Designing a minibinder against an AraC/XylS-type helix-turn-helix protein

A tyrosine sits among lysine and arginine side chains on one helix of the target, an HTH araC/xylS-type domain-containing protein from Oxalobacteraceae. A 76-residue minibinder is modelled against this site. All structures and binding effects described here come from computation, and none has been measured.

Target sequence, possibly one domain of the protein: MYHQRQGGQRQFSSQLLAVSGEGDLVARLVQWLRPRVHEVIDVDRMADAVAVSSRSLDRRLRLDVGLSLAQLLVRLRMETACSLLETGSHSIKQVACNAGFGTKYNLRRSFAKHMGVLPTEYRERFD

Starting binder: MTPDEYERKASPLVVIAADGLAEVARARGTPMSDEALELVASILIDKFADSVGLGRPTNAELEDIVKRVLARFRAR

Modelled complex:
Amino acid sequence: MYHQRQGGQRQFSSQLLAVSGEGDLVARLVQWLRPRVHEVIDVDRMADAVAVSSRSLDRRLRLDVGLSLAQLLVRLRMETACSLLETGSHSIKQVACNAGFGTKYNLRRSFAKHMGVLPTEYRERFD
Amino acid sequence: MTPDEYERKASPLVVIAADGLAEVARARGTPMSDEALELVASILIDKFADSVGLGRPTNAELEDIVKRVLARFRAR
Repeated sequence: MYHQRQGGQRQFSSQLLAVSGEGDLVARLVQWLRPRVHEVIDVDRMADAVAVSSRSLDRRLRLDVGLSLAQLLVRLRMETACSLLETGSHSIKQVACNAGFGTKYNLRRSFAKHMGVLPTEYRERFD
Repeated sequence: MTPDEYERKASPLVVIAADGLAEVARARGTPMSDEALELVASILIDKFADSVGLGRPTNAELEDIVKRVLARFRAR
């Protein structure tokens, strides 16, 4: 189980890009995904974006980062959610929608799992 | 699903989840925020939805059942 640092989720993609190297497959995938986390994205769409097979992409991500493609997407969505919560203007429902979680219940579960706090508790630290 | 079919399945789920929520709240021994209650309720609903034949609730069904679970829990 993870012990969480709230700032770490906000910077996940930047930290991952810093260690992946320029032109790396994972770096290209992350750069493509970041502006699209609110969209419906399946494995085939991700693989097409970086011009490899879905199996090859999944294997490479697990080897290089230790995450599945689904886990990577959740982490990037978490990063977006943290950013939205820190700016303070969106409702929890709007944060969930805009970050690609769909419902506030999915957002809360992801926050409890990865951060150890709920979205409202996270936001209160930036009031 | 028809409204009657939904109600036959959702009604027992509300009872089950509210009882479970009361157990969780009792075990914690401290007040829970509305956000925490809704989280636990949603988890319990997902856990027991198949046992009442509801399957995976739609977003609208989940909103309805969570609301009813919390109402029942608070009426205790």

The tyrosine is the target's Y105, and its helical neighbours include K104, R108 and R109. The binder faces them with its second and third helices. Every substitution below is in the binder, and each variant is compared with the baseline, the best design up to that point.

1. Problem: What follows from changing E to M at position 38, in helix 2? Solution: The substitution is predicted to diminish binding. In the baseline, E38 forms salt bridges with the target's K104 and R108 and lies against R108. Methionine has a similar reach but no charge, so the loss of ionic pairing is the likely cause. The variant cannot be placed reliably on the target, which leaves its new contacts unknown. The starting design remains the baseline.

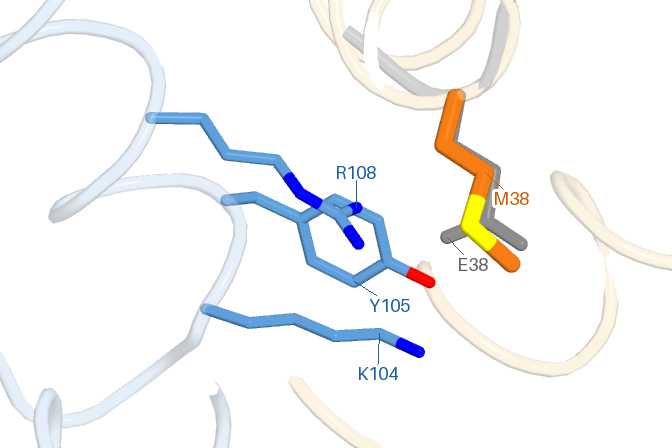
The E to M substitution at position 38 is laid onto the baseline pose near K104, Y105 and R108, with the old side chain gray, the new one orange and target residues blue, as in the other close-ups. In every panel, a dashed line is a polar contact in that particular model; the text counts only contacts that most of the models share.

2. Problem: How does the design respond to S to L at position 42, in helix 2? Solution: Predicted binding diminishes. S42 rests against the target's Y105 and hydrogen-bonds to R109, including through a backbone atom. Leucine removes the hydroxyl and adds a branched hydrocarbon, which may be too bulky for so close an approach. No dependable pose emerges, and serine stays.

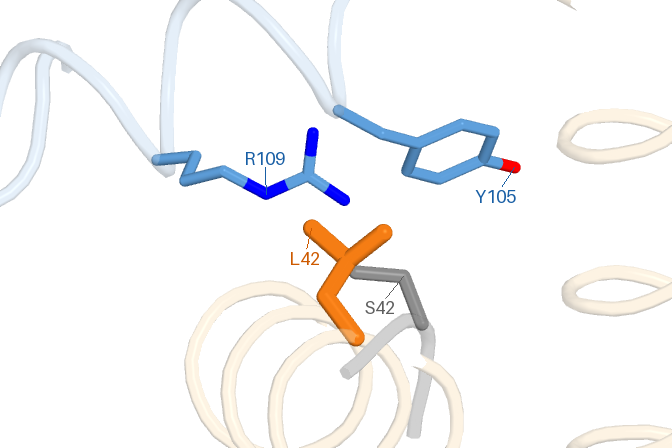
The S to L substitution at position 42 is shown with the target's Y105 and R109.

3. Problem: What is the effect of E to R at position 35, in helix 2? Solution: This is predicted to diminish binding sharply. E35 lies against the target's R108, L118 and T120, forms a salt bridge with R108, and hydrogen-bonds to both the side chain and backbone of T120. Arginine would bring positive charge toward R108 and replace a hydrogen-bond acceptor with a donor. Either could explain the result, though the variant has no trustworthy pose to inspect. It is set aside.

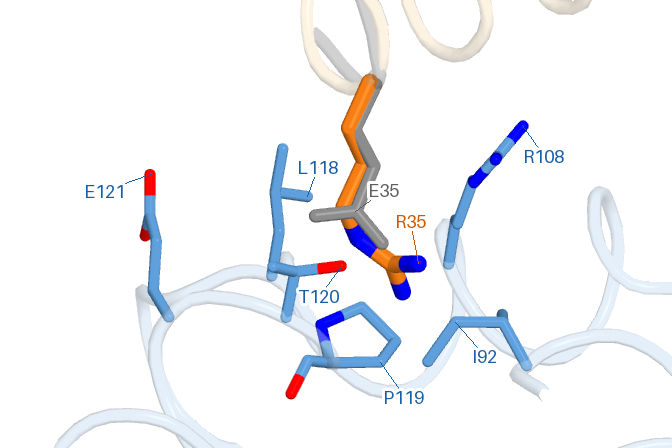
The E to R substitution at position 35 is laid onto the baseline pose among the target's I92, R108, L118, P119, T120 and E121.

4. Problem: What happens with I to V at position 43, in helix 2, together with E to N at position 63, in helix 3? Solution: The pair is predicted to diminish binding. I43 only grazes the target's R109, whereas E63 lies against Y105 and hydrogen-bonds to it. The shorter asparagine may fail to reach the tyrosine, but the variant's placement is uncertain and the effect cannot be assigned to either substitution. Neither is kept.

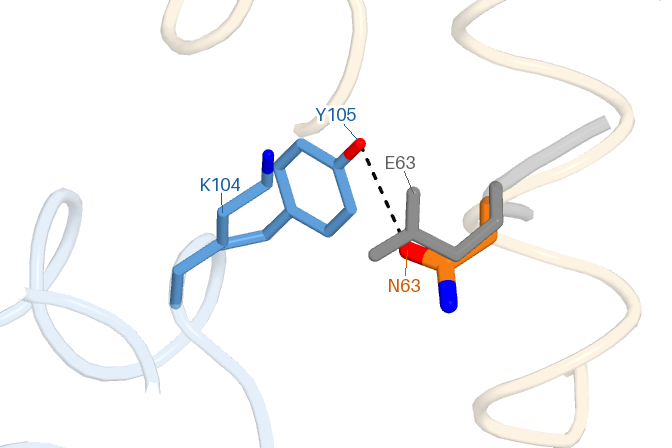
The E to N substitution at position 63 is shown with the target's K104 and Y105.

5. Problem: How does E to Y at position 35 fare? Solution: A large drop in binding is predicted, and no reliable pose is found. Tyrosine can form hydrogen bonds, but its neutral, bulky ring is a poor stand-in for the carboxylate that pairs with the target's R108 and T120. Taken with the arginine variant, this suggests that the position needs an acidic group of about glutamate's size. E35 is retained.

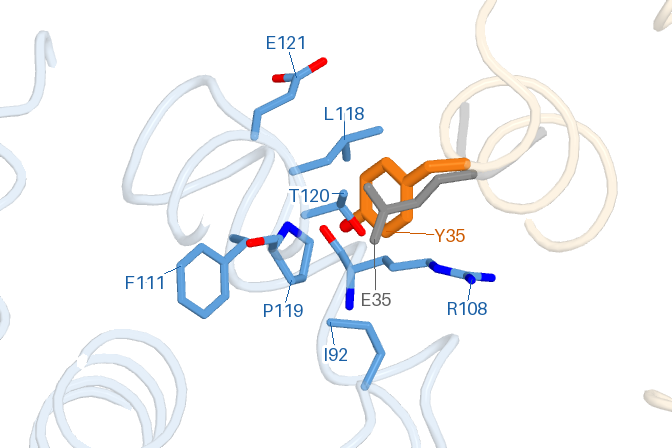
The E to Y substitution at position 35 is laid onto the baseline pose among the target's I92, R108, F111, L118, P119, T120 and E121.

6. Problem: What comes of A to S at position 36, in helix 2? Solution: Binding is expected to diminish. A36 only brushes the target's L118, and the variant's pose is unresolved, so the contacts offer little explanation. Serine favors helices less than alanine does and may unsettle the stretch that holds E35. Alanine stays.

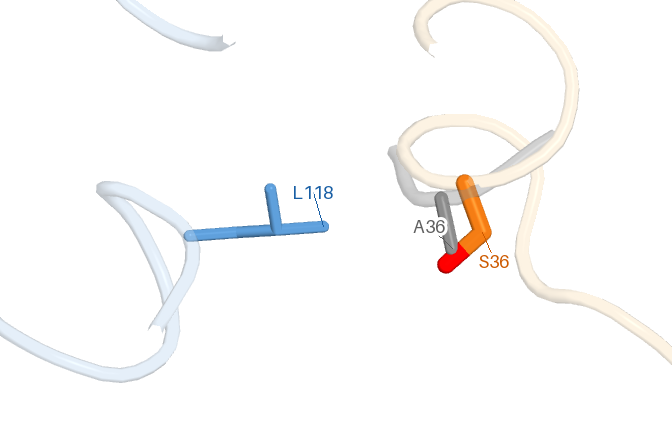
The A to S substitution at position 36 is shown with the target's L118.

7. Problem: What does V to L at position 66, in helix 3, do? Solution: It is predicted to diminish binding. V66 sits against the target's Y105. Leucine is also hydrophobic, but it is longer and branches farther from the backbone, so it may crowd the ring or neighbouring binder residues. The variant gives no dependable pose in which to check this, and the baseline is unchanged.

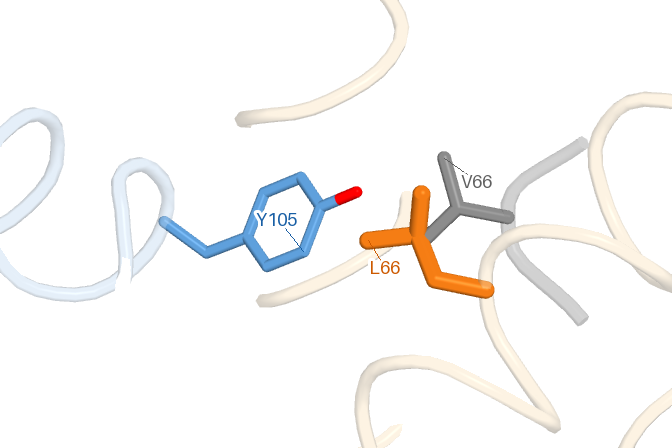
The V to L substitution at position 66 is shown with the target's Y105.

8. Problem: What results from L to W at position 39 together with I to E at position 43, both in helix 2? Solution: Together they diminish predicted binding. L39 lies along the target's R108 and R109, while I43 makes only glancing contact with R109. Tryptophan adds considerable bulk, and glutamate adds a charge that might seem to suit the arginines. With both changed and no reliable placement, their effects cannot be separated. Both are dropped.

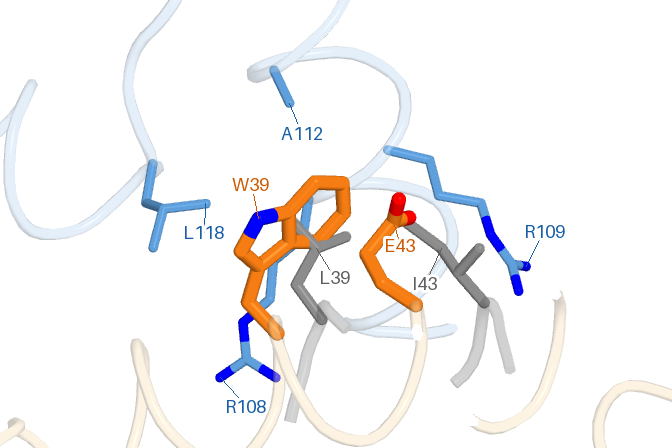
The substitutions L to W at position 39 and I to E at position 43 are shown with the target's R108, R109, A112 and L118.

9. Problem: How does the design respond to L to M at position 62, in helix 3? Solution: The substitution is predicted to boost binding. Both the old leucine and the new methionine rest against the target's Y105, so the partner is unchanged. Methionine is unbranched and flexible, and its sulfur interacts well with aromatic rings, which may give a closer fit. The variant with M62 becomes the baseline.

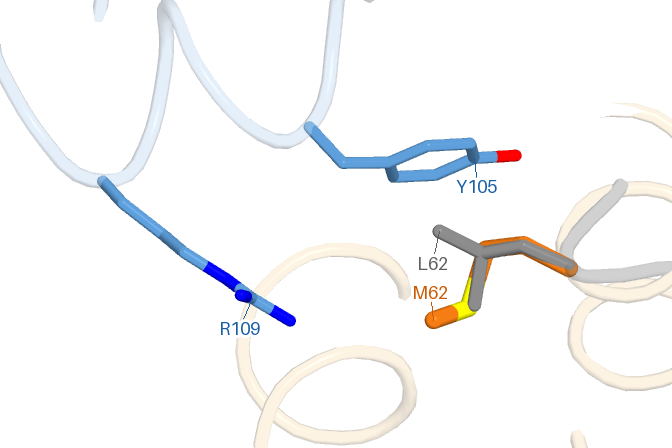
The L to M substitution at position 62 is shown with the target's Y105 and R109.

10. Problem: What follows from D to K at position 46, in helix 2, together with E to G at position 63? Solution: Predicted binding falls steeply. In the baseline, D46 forms a salt bridge with the target's R109, and E63 hydrogen-bonds to Y105 and lies against it. Lysine reverses the charge facing R109, while glycine removes the side chain facing Y105 and may loosen helix 3. Either could contribute, and no credible pose is available to distinguish them. Neither is carried forward.

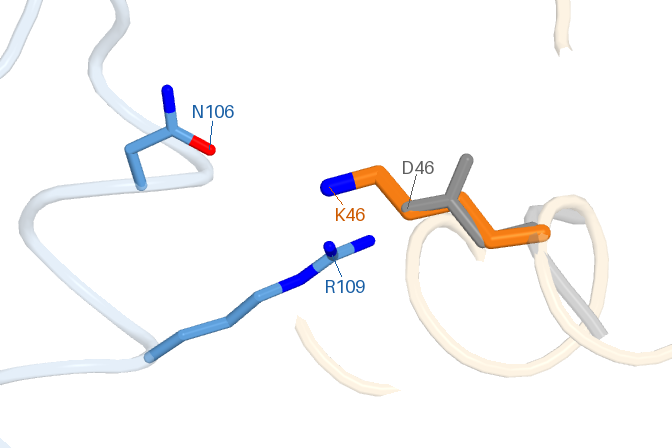
The D to K substitution at position 46 is laid onto the baseline pose near the target's N106 and R109.

11. Problem: What is the effect of S to E at position 42? Solution: This is predicted to diminish binding greatly, and the variant cannot be positioned with confidence. An acid might seem a natural partner for the target's R109, but S42 already hydrogen-bonds to it while fitting against Y105. Since both leucine and glutamate do worse, the likely constraint is space, with a small hydroxyl-bearing residue suiting the gap. S42 remains.

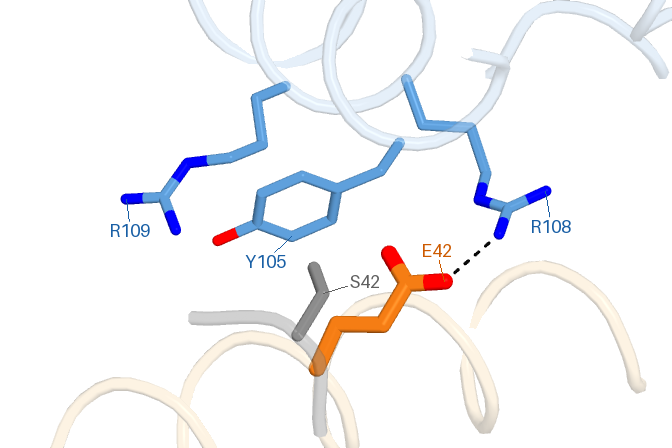
The S to E substitution at position 42 is shown with the target's Y105, R108 and R109.

12. Problem: What happens with V to T at position 40, in helix 2, together with K to Q at position 67, in helix 3? Solution: The pair is predicted to boost binding greatly. Neither old residue has a consistent target contact, and the new ones touch only lightly, T40 at the target's L118 and Q67 at Y105. The larger change is that the binder shifts on the target. E35 leaves R108 and L118, settles against I92, hydrogen-bonds to the I92 backbone and forms a salt bridge with R123. Removing a lysine may ease repulsion from this basic surface, and threonine adds polarity with little change in shape, but neither can be credited alone. T40 and Q67 join M62 in the baseline.

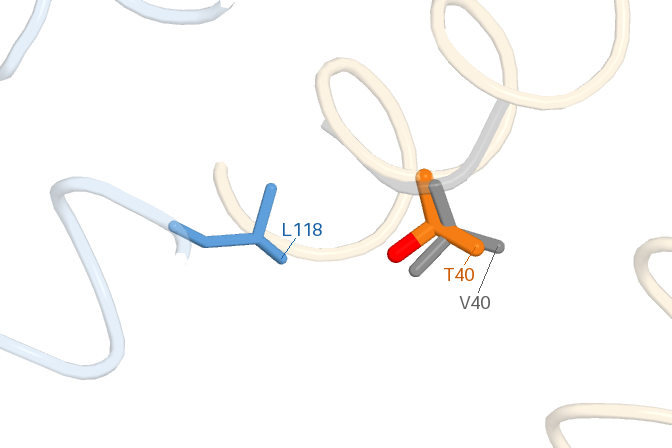
The V to T substitution at position 40 is shown near the target's L118, with the old binder laid onto the new pose.

13. Problem: How does L to W at position 39 fare by itself on this baseline? Solution: A severe loss of binding is predicted. In the shifted pose, L39 nestles among the target's I92, K104, R108 and P119, where nonpolar side chains and the hydrocarbon stems of the basic residues can surround it. Tryptophan is probably too large for this space, a reading consistent with the earlier variant that contained it. No reliable pose is obtained, and leucine is kept.

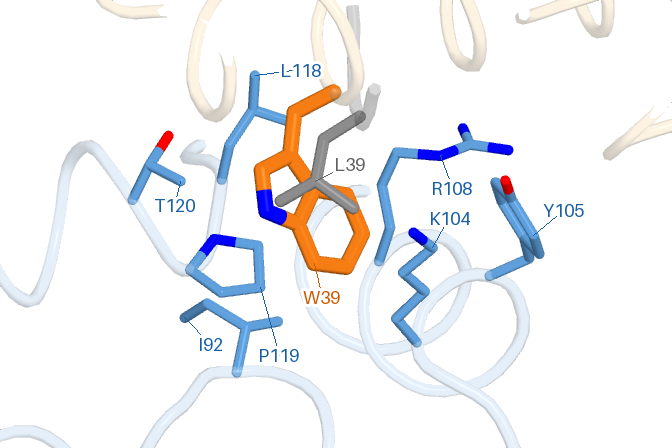
The L to W substitution at position 39 is shown among the target's I92, K104, Y105, R108, L118, P119 and T120.

14. Problem: What comes of E to L at position 63? Solution: Binding is predicted to diminish sharply. E63 hydrogen-bonds to the target's Y105, which leucine's side chain cannot do, and the variant's placement is uncertain. This position is now tested alone, and the result agrees with the paired variants carrying asparagine or glycine. Glutamate's reach and its ability to accept a hydrogen bond probably both matter. It stays.

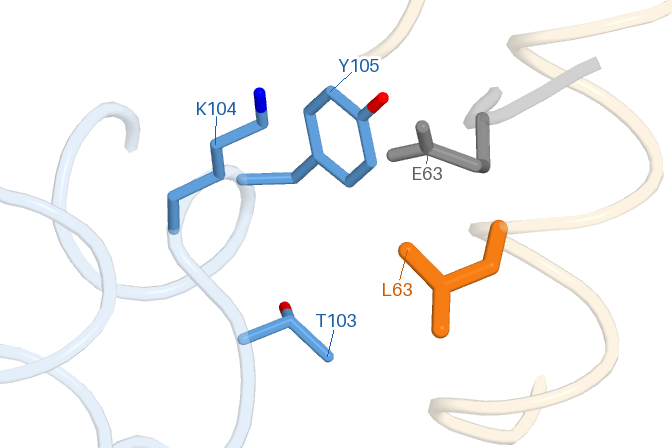
The E to L substitution at position 63 is shown with the target's T103, K104 and Y105.

15. Problem: What does I to A at position 43 do? Solution: It is predicted to boost binding. In the current pose, I43 lies against the target's R108 and L118, and alanine keeps only the R108 contact. Elsewhere, the binder's S42 trades a backbone hydrogen bond with R108 for packing against it, the backbone of loop residue P57 gains a hydrogen bond to R109, and N59 gains one to N106. The smaller, helix-favoring side chain may let the binder settle more closely. The earlier valine and glutamate came with other substitutions and before the shift, so they do not test this idea. A43 enters the baseline.

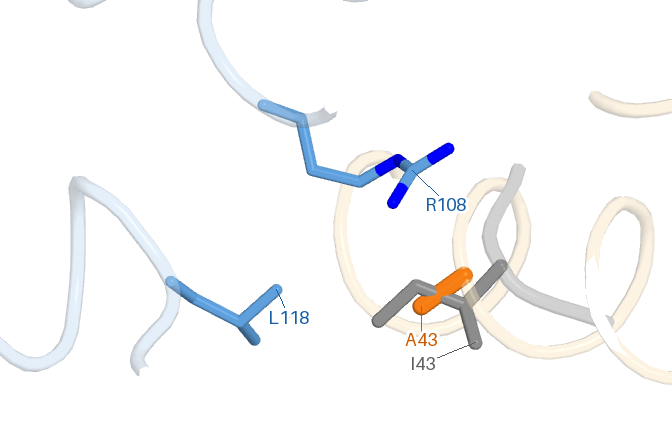
The I to A substitution at position 43 is shown with the target's R108 and L118.

16. Problem: What results from D to E at position 46? Solution: Predicted binding is essentially unchanged. Both acids form salt bridges with the target's R108 and R109, and the longer glutamate also lies against R109. The binder's A36 gains contact with T120, and N59 gains a hydrogen bond to R109. In exchange, R56 loses its packing on R109, P57 its backbone hydrogen bond to R109, and E63 its packing on Y105. The gains and losses appear to cancel, and D46 is retained.

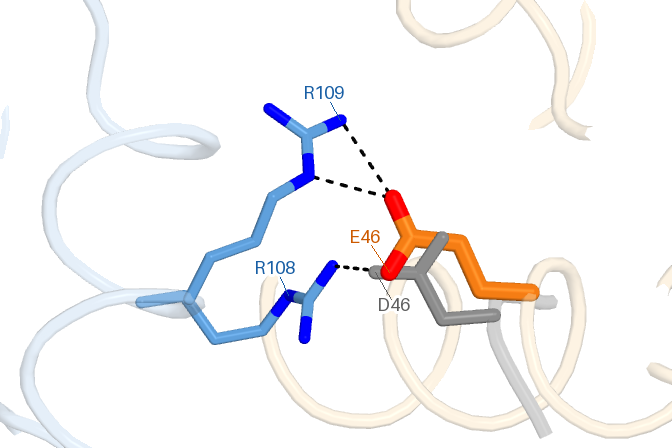
The D to E substitution at position 46 is shown with the target's R108 and R109.

The best design overall is variant 15, which carries V to T at position 40, I to A at position 43, L to M at position 62 and K to Q at position 67. Its interface is modelled with confidence, and it is predicted to bind far better than the starting design.

Final binder: MTPDEYERKASPLVVIAADGLAEVARARGTPMSDEALELTASALIDKFADSVGLGRPTNAEMEDIVQRVLARFRAR

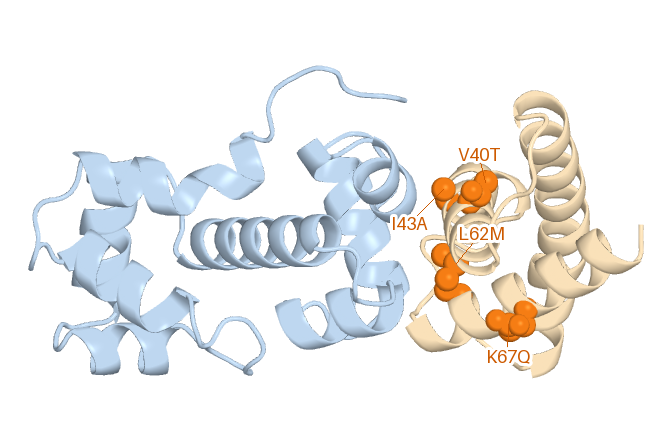
The whole final complex is shown with the target pale blue, the binder pale orange and the side chains that differ from the start as orange spheres.

The predictions favor a binder whose helix 2 presents acids to the target's basic residues: E35 to R123 and the backbone of I92, E38 to K104, and aspartate or glutamate at position 46 to R108 and R109. Between these, they favor a medium-sized hydrophobic residue, L39, against I92, K104, R108, L118 and P119, with small residues, S42 and A43, close to R108. Helix 3 surrounds the target's Y105 with flexible M62, compact V66 and hydrogen-bonding E63, while N59 hydrogen-bonds to T103 and N106. At the edge, T40 and Q67 are favored as a pair, and alanine is preferred to serine at position 36.

The predictions argue against removing the acids at positions 35, 38 and 63, and against adding bulk at 39, 42 or 66. Reversing the charge at 46 also looks unfavorable, though it is tested only in combination. On this surface, an added acid appears unlikely to help unless there is room for it.